Researcher: This site on a single-stranded DNA binding protein from Caudoviricetes mixes greasy strands and exposed aromatic rings with charged loops. How does a helical minibinder cover the nonpolar parts while accommodating the charges?

The target is MRIPMRTKYVREDHALLKSNVYVDGSKMIQVFSAIGEPLLTATVCLEAYGEKPDEGNVFIKTWSENEGVFEALHKAGVIGNAVRMIPVGGHDAQVAECPLLAKGRF

The starting binder is QEEEELSEEEKEMKREFRKAFFMIDNLFFAAAQNGPKLTDEDKEEIEKNLEIIKKYSPGGEFASSVKEFLKLLRKTSDPDELYKAYIIYF

In silico complex, binder last:
């Protein structure tokens, strides 16, 4: 699946999405350039915090190098609205739990 | 959108900054799959990428976080403890 992504750190008209699975069974989403260069990891695993997303949902990292990534994924129809915000003890570090709408497309 | 101009140096800084996070994220992902503890080689790779994050962060905002994380890195090899702190600090 290819999406536009324009953030503070990413300027890709055709960013490539790839998925994997964390050890707790939750989904990992990685973002690559159109030519396959690594850009960022959109998701985070919160097993160490005792948190797991509900079935069909993902945990999106929203801060630091990922500033603007939630908005880009949402605008492209990859994810739905956040159903839960999980503070991870950092200042503005909040994880967004949201439904994955683009199931099976990557 | 096409009007935004960044020098080649600024483009390189932003690329290296986000790539360093990608490399650390992958290292923790692999560590969770494969073993109970980070190796000395794993720790060296994390330190290398944290120094890149510090070097290319705007306004030097991660200098304190790198310093504190490296203290923890010297105290433990537990990937869960370190990943938890990594998420908090970065």

Modeller: Every structure and binding call here comes from prediction, not measurement. The binder's first helix runs from target Y9 and E65 across the strands, where binder F22 and F29 lie. Its fourth helix meets target V44, Y49 and W63. This design is the first incumbent, and every edit is to the binder.

Researcher: Is F21->L + D80->E + F90->Y worse at binding than the incumbent?

Modeller: Yes, it is predicted to be far worse. L21 still rests on target E65, E80 reaches target A48, and the backbone hydrogen bond from binder position 90 shifts from target S64 to W63. Elsewhere, binder F17 loses target Y9 and E65. That may be the cost, but no single edit can be blamed.

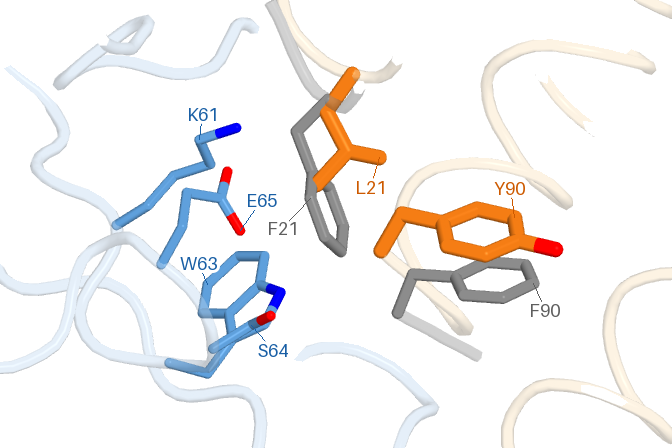
F90->Y and F21->L near target K61, W63, S64 and E65, with old side chains gray, new ones orange and target residues blue. Each close-up shows one of several predicted models, with close polar atoms joined by dashes; the discussion ignores those that don't recur across predictions.

Researcher: Should Q1->E + F21->V be considered a gain-of-binding mutant?

Modeller: No, it loses heavily in the prediction. Binder position 1 has no stable contact either way, and V21 still touches target E65. A short, branched valine may cover that spot poorly and suit the helix less, though the contacts themselves don't explain the drop.

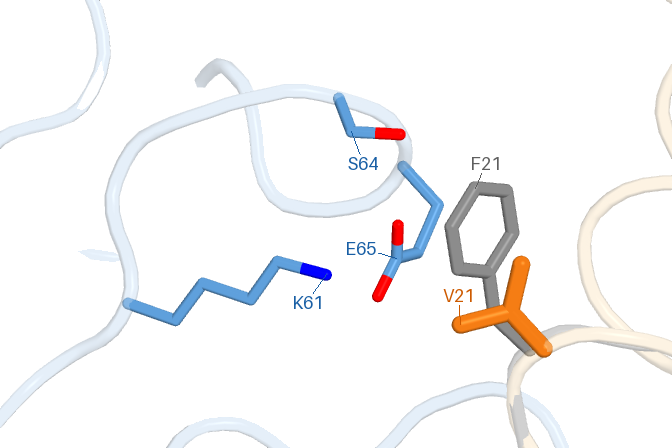
F21->V beside target K61, S64 and E65.

Researcher: What happens to binding with K14->Y + F90->W?

Modeller: Predicted binding decreases sharply. In the first helix, Y14 lies against target K8 and Y9 but lacks the lysine's hydrogen bond to the K8 backbone. At the binder's tail, W90 makes backbone bonds to both target W63 and S64. Either larger ring might fit awkwardly despite the added contacts.

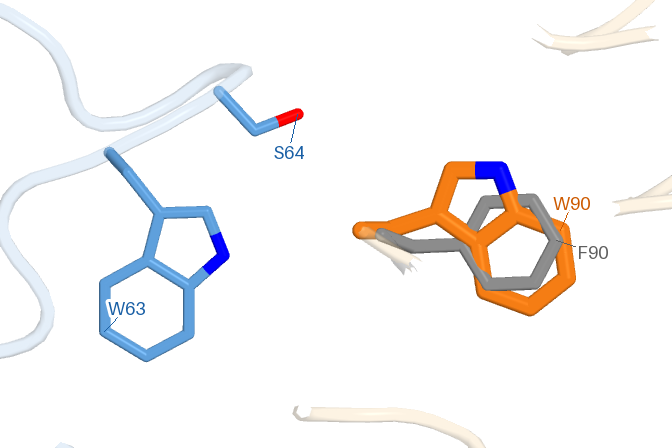
F90->W beside target W63 and S64.

Researcher: How should K19->Y + F22->L + F29->L rank against the incumbent?

Modeller: Far below it in predicted binding. L22 gives up target Q30 and F32, keeping P38 and L40 and adding L39. L29 keeps target M28 but loses N20, V21 and Y22. Y19 finds no lasting partner, and binder D25 lets go of target T41. I infer that leucines cover these strands less well than broad rings.

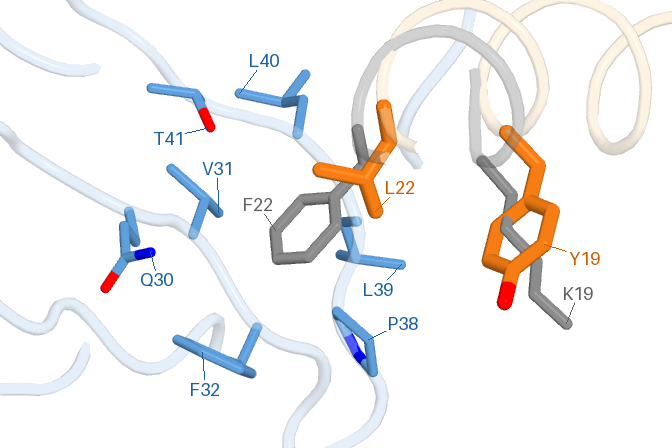
F22->L and K19->Y near target Q30, F32, P38, L39 and L40.

Researcher: In what direction, if any, would K84->F + F90->E move binding?

Modeller: Steeply downward, as modelled. F84 still leans on target Y49 but loses the backbone hydrogen bond there. E90 forms a salt bridge with target K61, yet also sits close to target E65. Repulsion between the acids could offset the bridge, and several contacts along the binder's first helix disappear too.

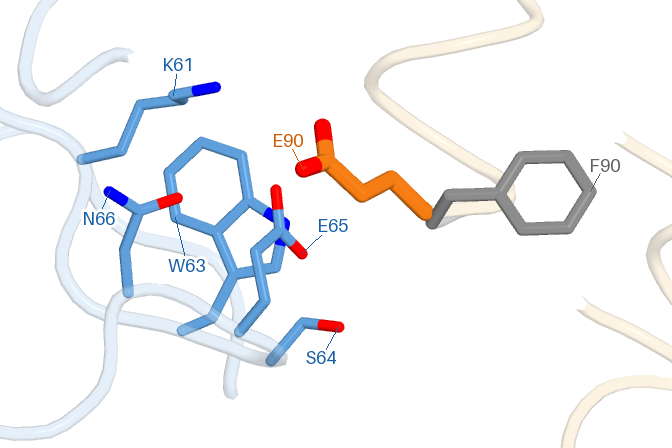
F90->E near target K61, S64 and E65.

Researcher: How's binding affected by K14->I + F21->L + N26->T?

Modeller: It isn't, really, in the prediction, so the incumbent stays. I14 keeps target Y9 without the bond to K8, L21 keeps target E65, and T26 preserves the hydrogen bond to target Q30. Leucine can evidently serve at 21, which shifts suspicion for the first mutant toward its other edits.

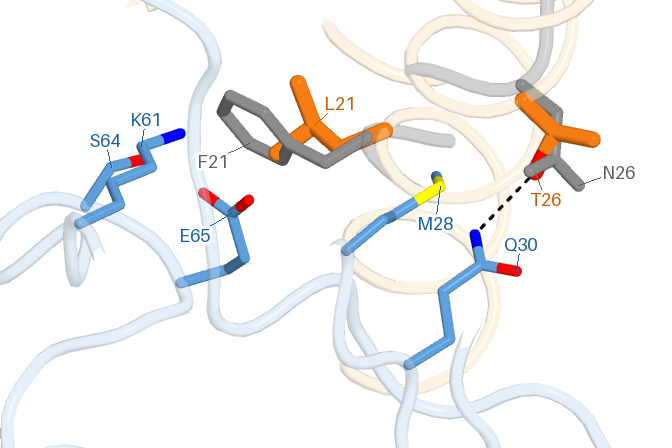
F21->L and N26->T near target M28, Q30, S64 and E65.

Researcher: Does F62->L + F90->Y bind worse than the incumbent?

Modeller: Yes, it is expected to. L62 loses the binder loop's faint touch on target S64, and Y90 again moves its backbone bond from target S64 to W63. Both tyrosine mutants fall back, hinting that the added hydroxyl is unwelcome, though neither tests it alone.

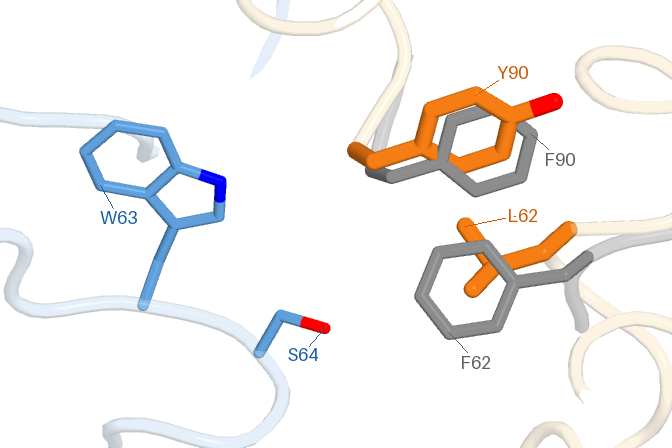
F90->Y and F62->L near target W63 and S64.

Researcher: Would Q1->E + F21->H + Y83->M count as a gain?

Modeller: No, it loses predicted binding. E1 stays clear of the target, and H21 adds a hydrogen bond to target E65. But M83 loses everything the tyrosine has in the fourth helix: packing on target V44 and C45 and a bond to the C45 backbone. That seems the likeliest cost, although binder D25 also loses its bond to target T41.

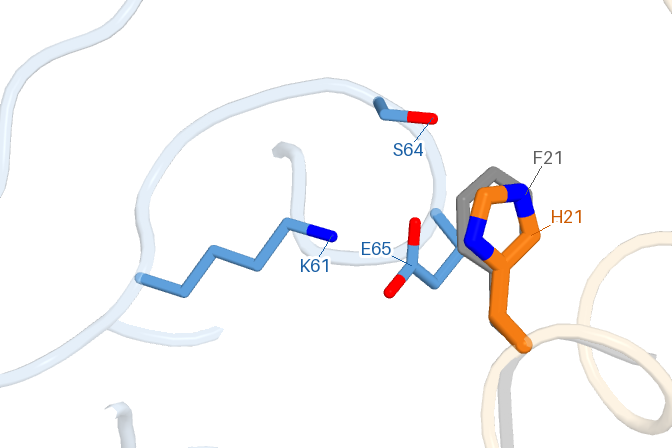
F21->H beside target K61, S64 and E65.

Researcher: Suppose F62->M + I87->T goes in. What happens to binding?

Modeller: Predicted binding stays put, and so does the incumbent. M62 only grazes target S64, as before. T87 trades nonpolar contact with target V44, W63 and V88 for a hydrogen bond to target Y49, while binder K84 loses Y49. The new bond, with small gains elsewhere, may compensate.

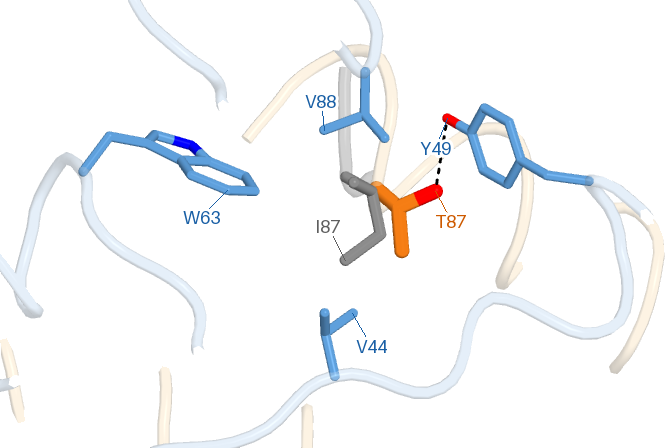
I87->T among target V44, Y49, W63 and V88.

Researcher: Where does L6->M + F22->S rank?

Modeller: Far below the incumbent in the prediction, with no binding arrangement reliable enough to read contacts from. Binder L6 has no regular partner to lose, whereas F22 spans target Q30, F32, P38 and L40. A small, polar serine probably leaves that patch uncovered, consistent with the earlier leucine mutant.

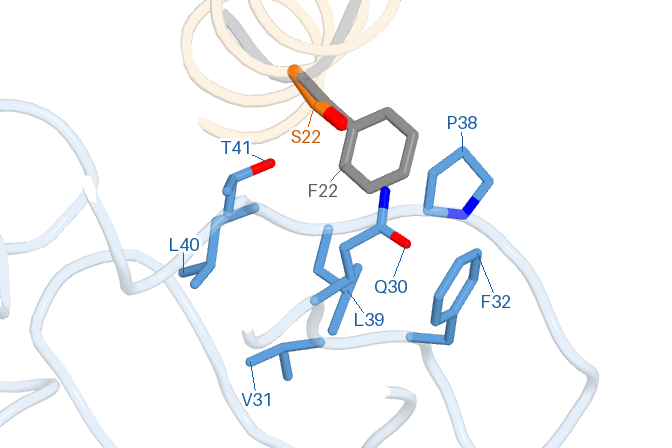
F22->S with target Q30, F32, P38 and L40.

Researcher: Which way would F21->L + K84->Y + I88->K move binding?

Modeller: Neither way appreciably, as computed, so nothing carries forward. L21 again holds target E65. Y84 lies on target A48 and Y49 and keeps the backbone bond to Y49, while K88 only brushes the ring that isoleucine packs against. The tyrosine may make up for that lost cover.

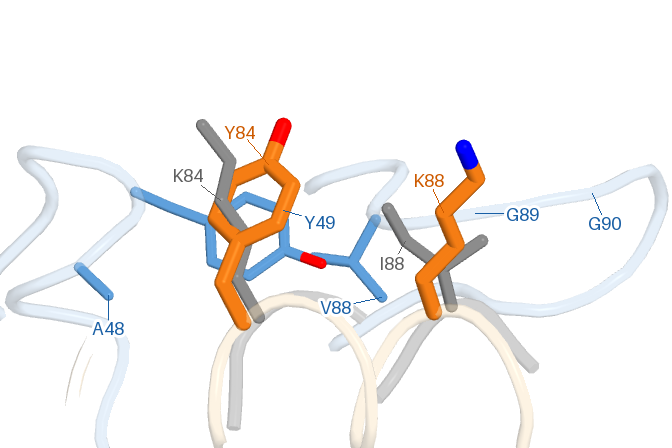
I88->K and K84->Y near target A48, Y49 and V88.

Researcher: How does E4->D + F17->Q affect binding?

Modeller: Negatively, by a large predicted margin. The shorter D4 loses the salt bridge to target R11, and Q17 leaves both target Y9 and E65. Binder K14 and R18 also shed contacts. This end of the binder seems to lose two supports at once, so their costs can't be separated.

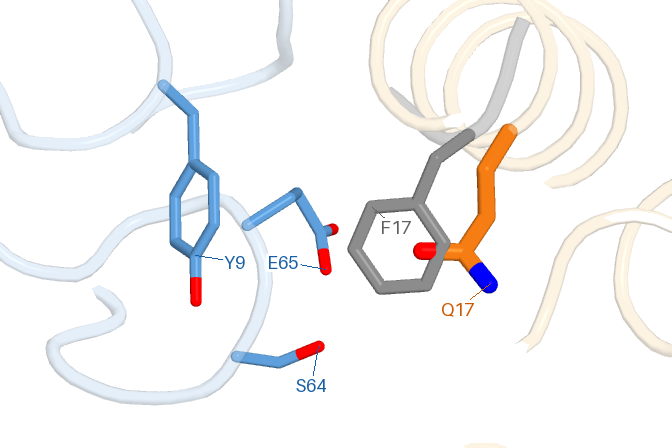
F17->Q near target Y9, S64 and E65.

Researcher: Is F17->R + N26->T a worse binder than the incumbent?

Modeller: No, they're predicted to be comparable, and the incumbent stands. R17 replaces the ring's packing on target Y9 and E65 with a salt bridge to E65, and T26 still bonds to target Q30. Charge pairing apparently can stand in for the ring, even as binder K14 and R18 lose some contacts.

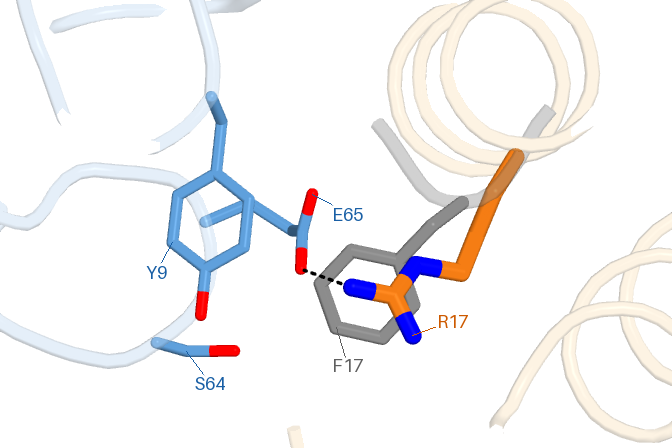
F17->R near target Y9, S64 and E65.

Researcher: Should F17->E + D80->E be called a gain of binding?

Modeller: No, the predicted loss is large. E80 reaches target A48, but E17 holds neither target Y9 nor E65, whose charge probably repels it. The pattern suggests that binder position 17 needs to engage E65, by packing or opposite charge. However, D80->E appears in two poor mutants and may contribute.

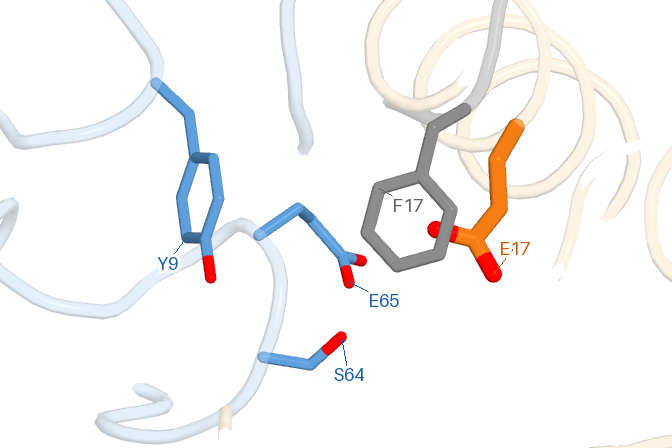
F17->E near target Y9, S64 and E65.

Researcher: And if E3->Y + G59->I is introduced?

Modeller: Predicted binding increases, making this the new incumbent. In the binder's opening loop, E3 has no stable partner, whereas Y3 packs against target R11. Aromatic rings pair well with arginine's flat, charged group, a plausible source of the gain. I59, in another loop, makes no persistent target contact but could help by stiffening the binder.

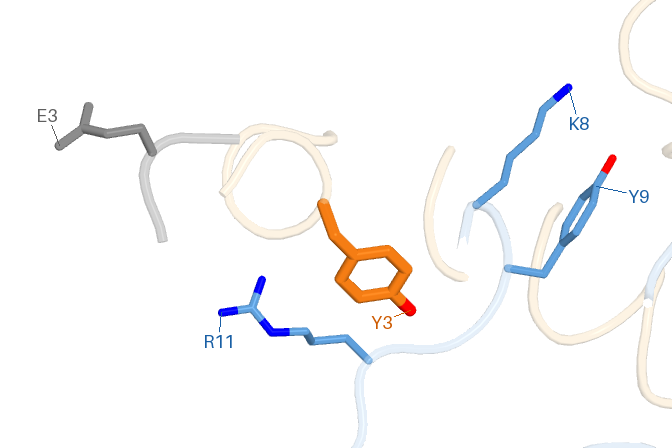
E3->Y near target K8, Y9 and R11, with the old binder laid onto the new pose.

Researcher: How should Y83->I + I87->M + F90->G rank against that incumbent?

Modeller: Below it in predicted binding, so it is dropped. I83 loses target V44 and C45, as methionine does. M87 keeps target V44, Y49 and W63 but not V88. G90 loses the backbone bonds to target W63 and S64 that the incumbent has. Both ring removals probably loosen this end.

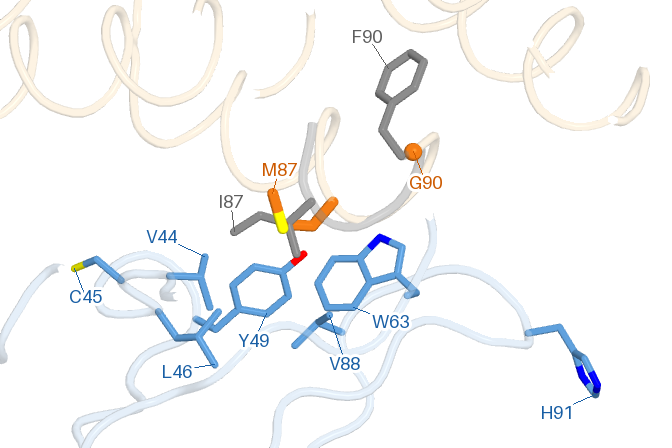
I87->M and F90->G near target V44, Y49, W63 and V88.

Researcher: In what direction would K14->I + I52->A + D80->S take binding?

Modeller: Upward in the prediction, so it becomes the incumbent. I14 keeps target Y9 and gives up the bond to K8. A52, in the second helix, stays off the target, and S80 only skims target A48. Binder P58 and I59 now settle on target Y9, with I59 also reaching S64, while binder F17 leaves Y9. A snugger nonpolar cluster around that ring may explain the gain, but K14->I is also in an earlier neutral mutant, so it can't take sole credit.

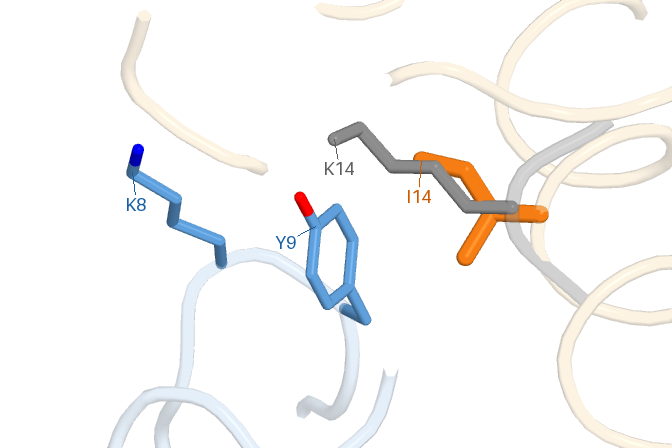
K14->I beside target K8 and Y9.

Researcher: Which design comes out best overall?

Modeller: That one, carrying E3->Y + K14->I + I52->A + G59->I + D80->S. It is predicted to bind better than the start, with a confidently modelled interface.

Its sequence is QEYEELSEEEKEMIREFRKAFFMIDNLFFAAAQNGPKLTDEDKEEIEKNLEAIKKYSPIGEFASSVKEFLKLLRKTSDPSELYKAYIIYF

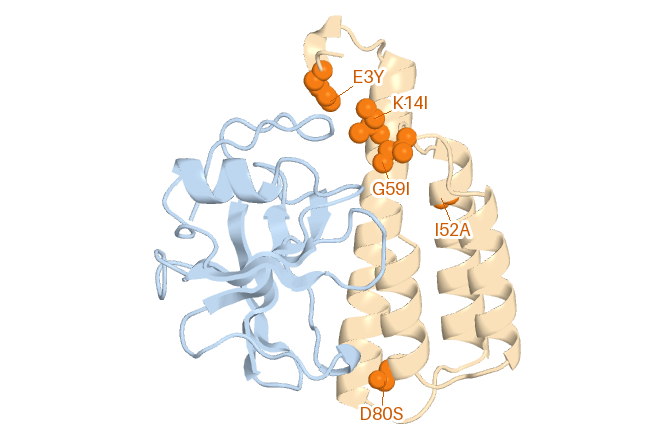
The final complex, with the target pale blue, the binder pale orange and side chains that differ from the start as orange spheres.

Researcher: So what does this target want from a binder?

Modeller: The predictions favor broad rings on its strands, at binder F22 and F29, with D25 bonding to target T41 and asparagine or threonine at 26 bonding to target Q30. They favor surrounding target Y9 with binder Y3, I14, R18, P58 and I59, and meeting target R11 with Y3 and the long acid E4. Beside target E65, binder position 17 takes phenylalanine or arginine, and 21 takes phenylalanine or leucine. At the other end they favor keeping binder Y83 and F90, while 84, 87 and 88 allow some exchange provided target Y49 stays engaged.

They argue against shrinking the rings at binder 22, 29 and 83, against valine at 21 or glutamine at 17, and against putting new acids near target E65. Every mutant that replaces binder F90 also falls back. Since the edits all come in groups, these preferences remain inferences.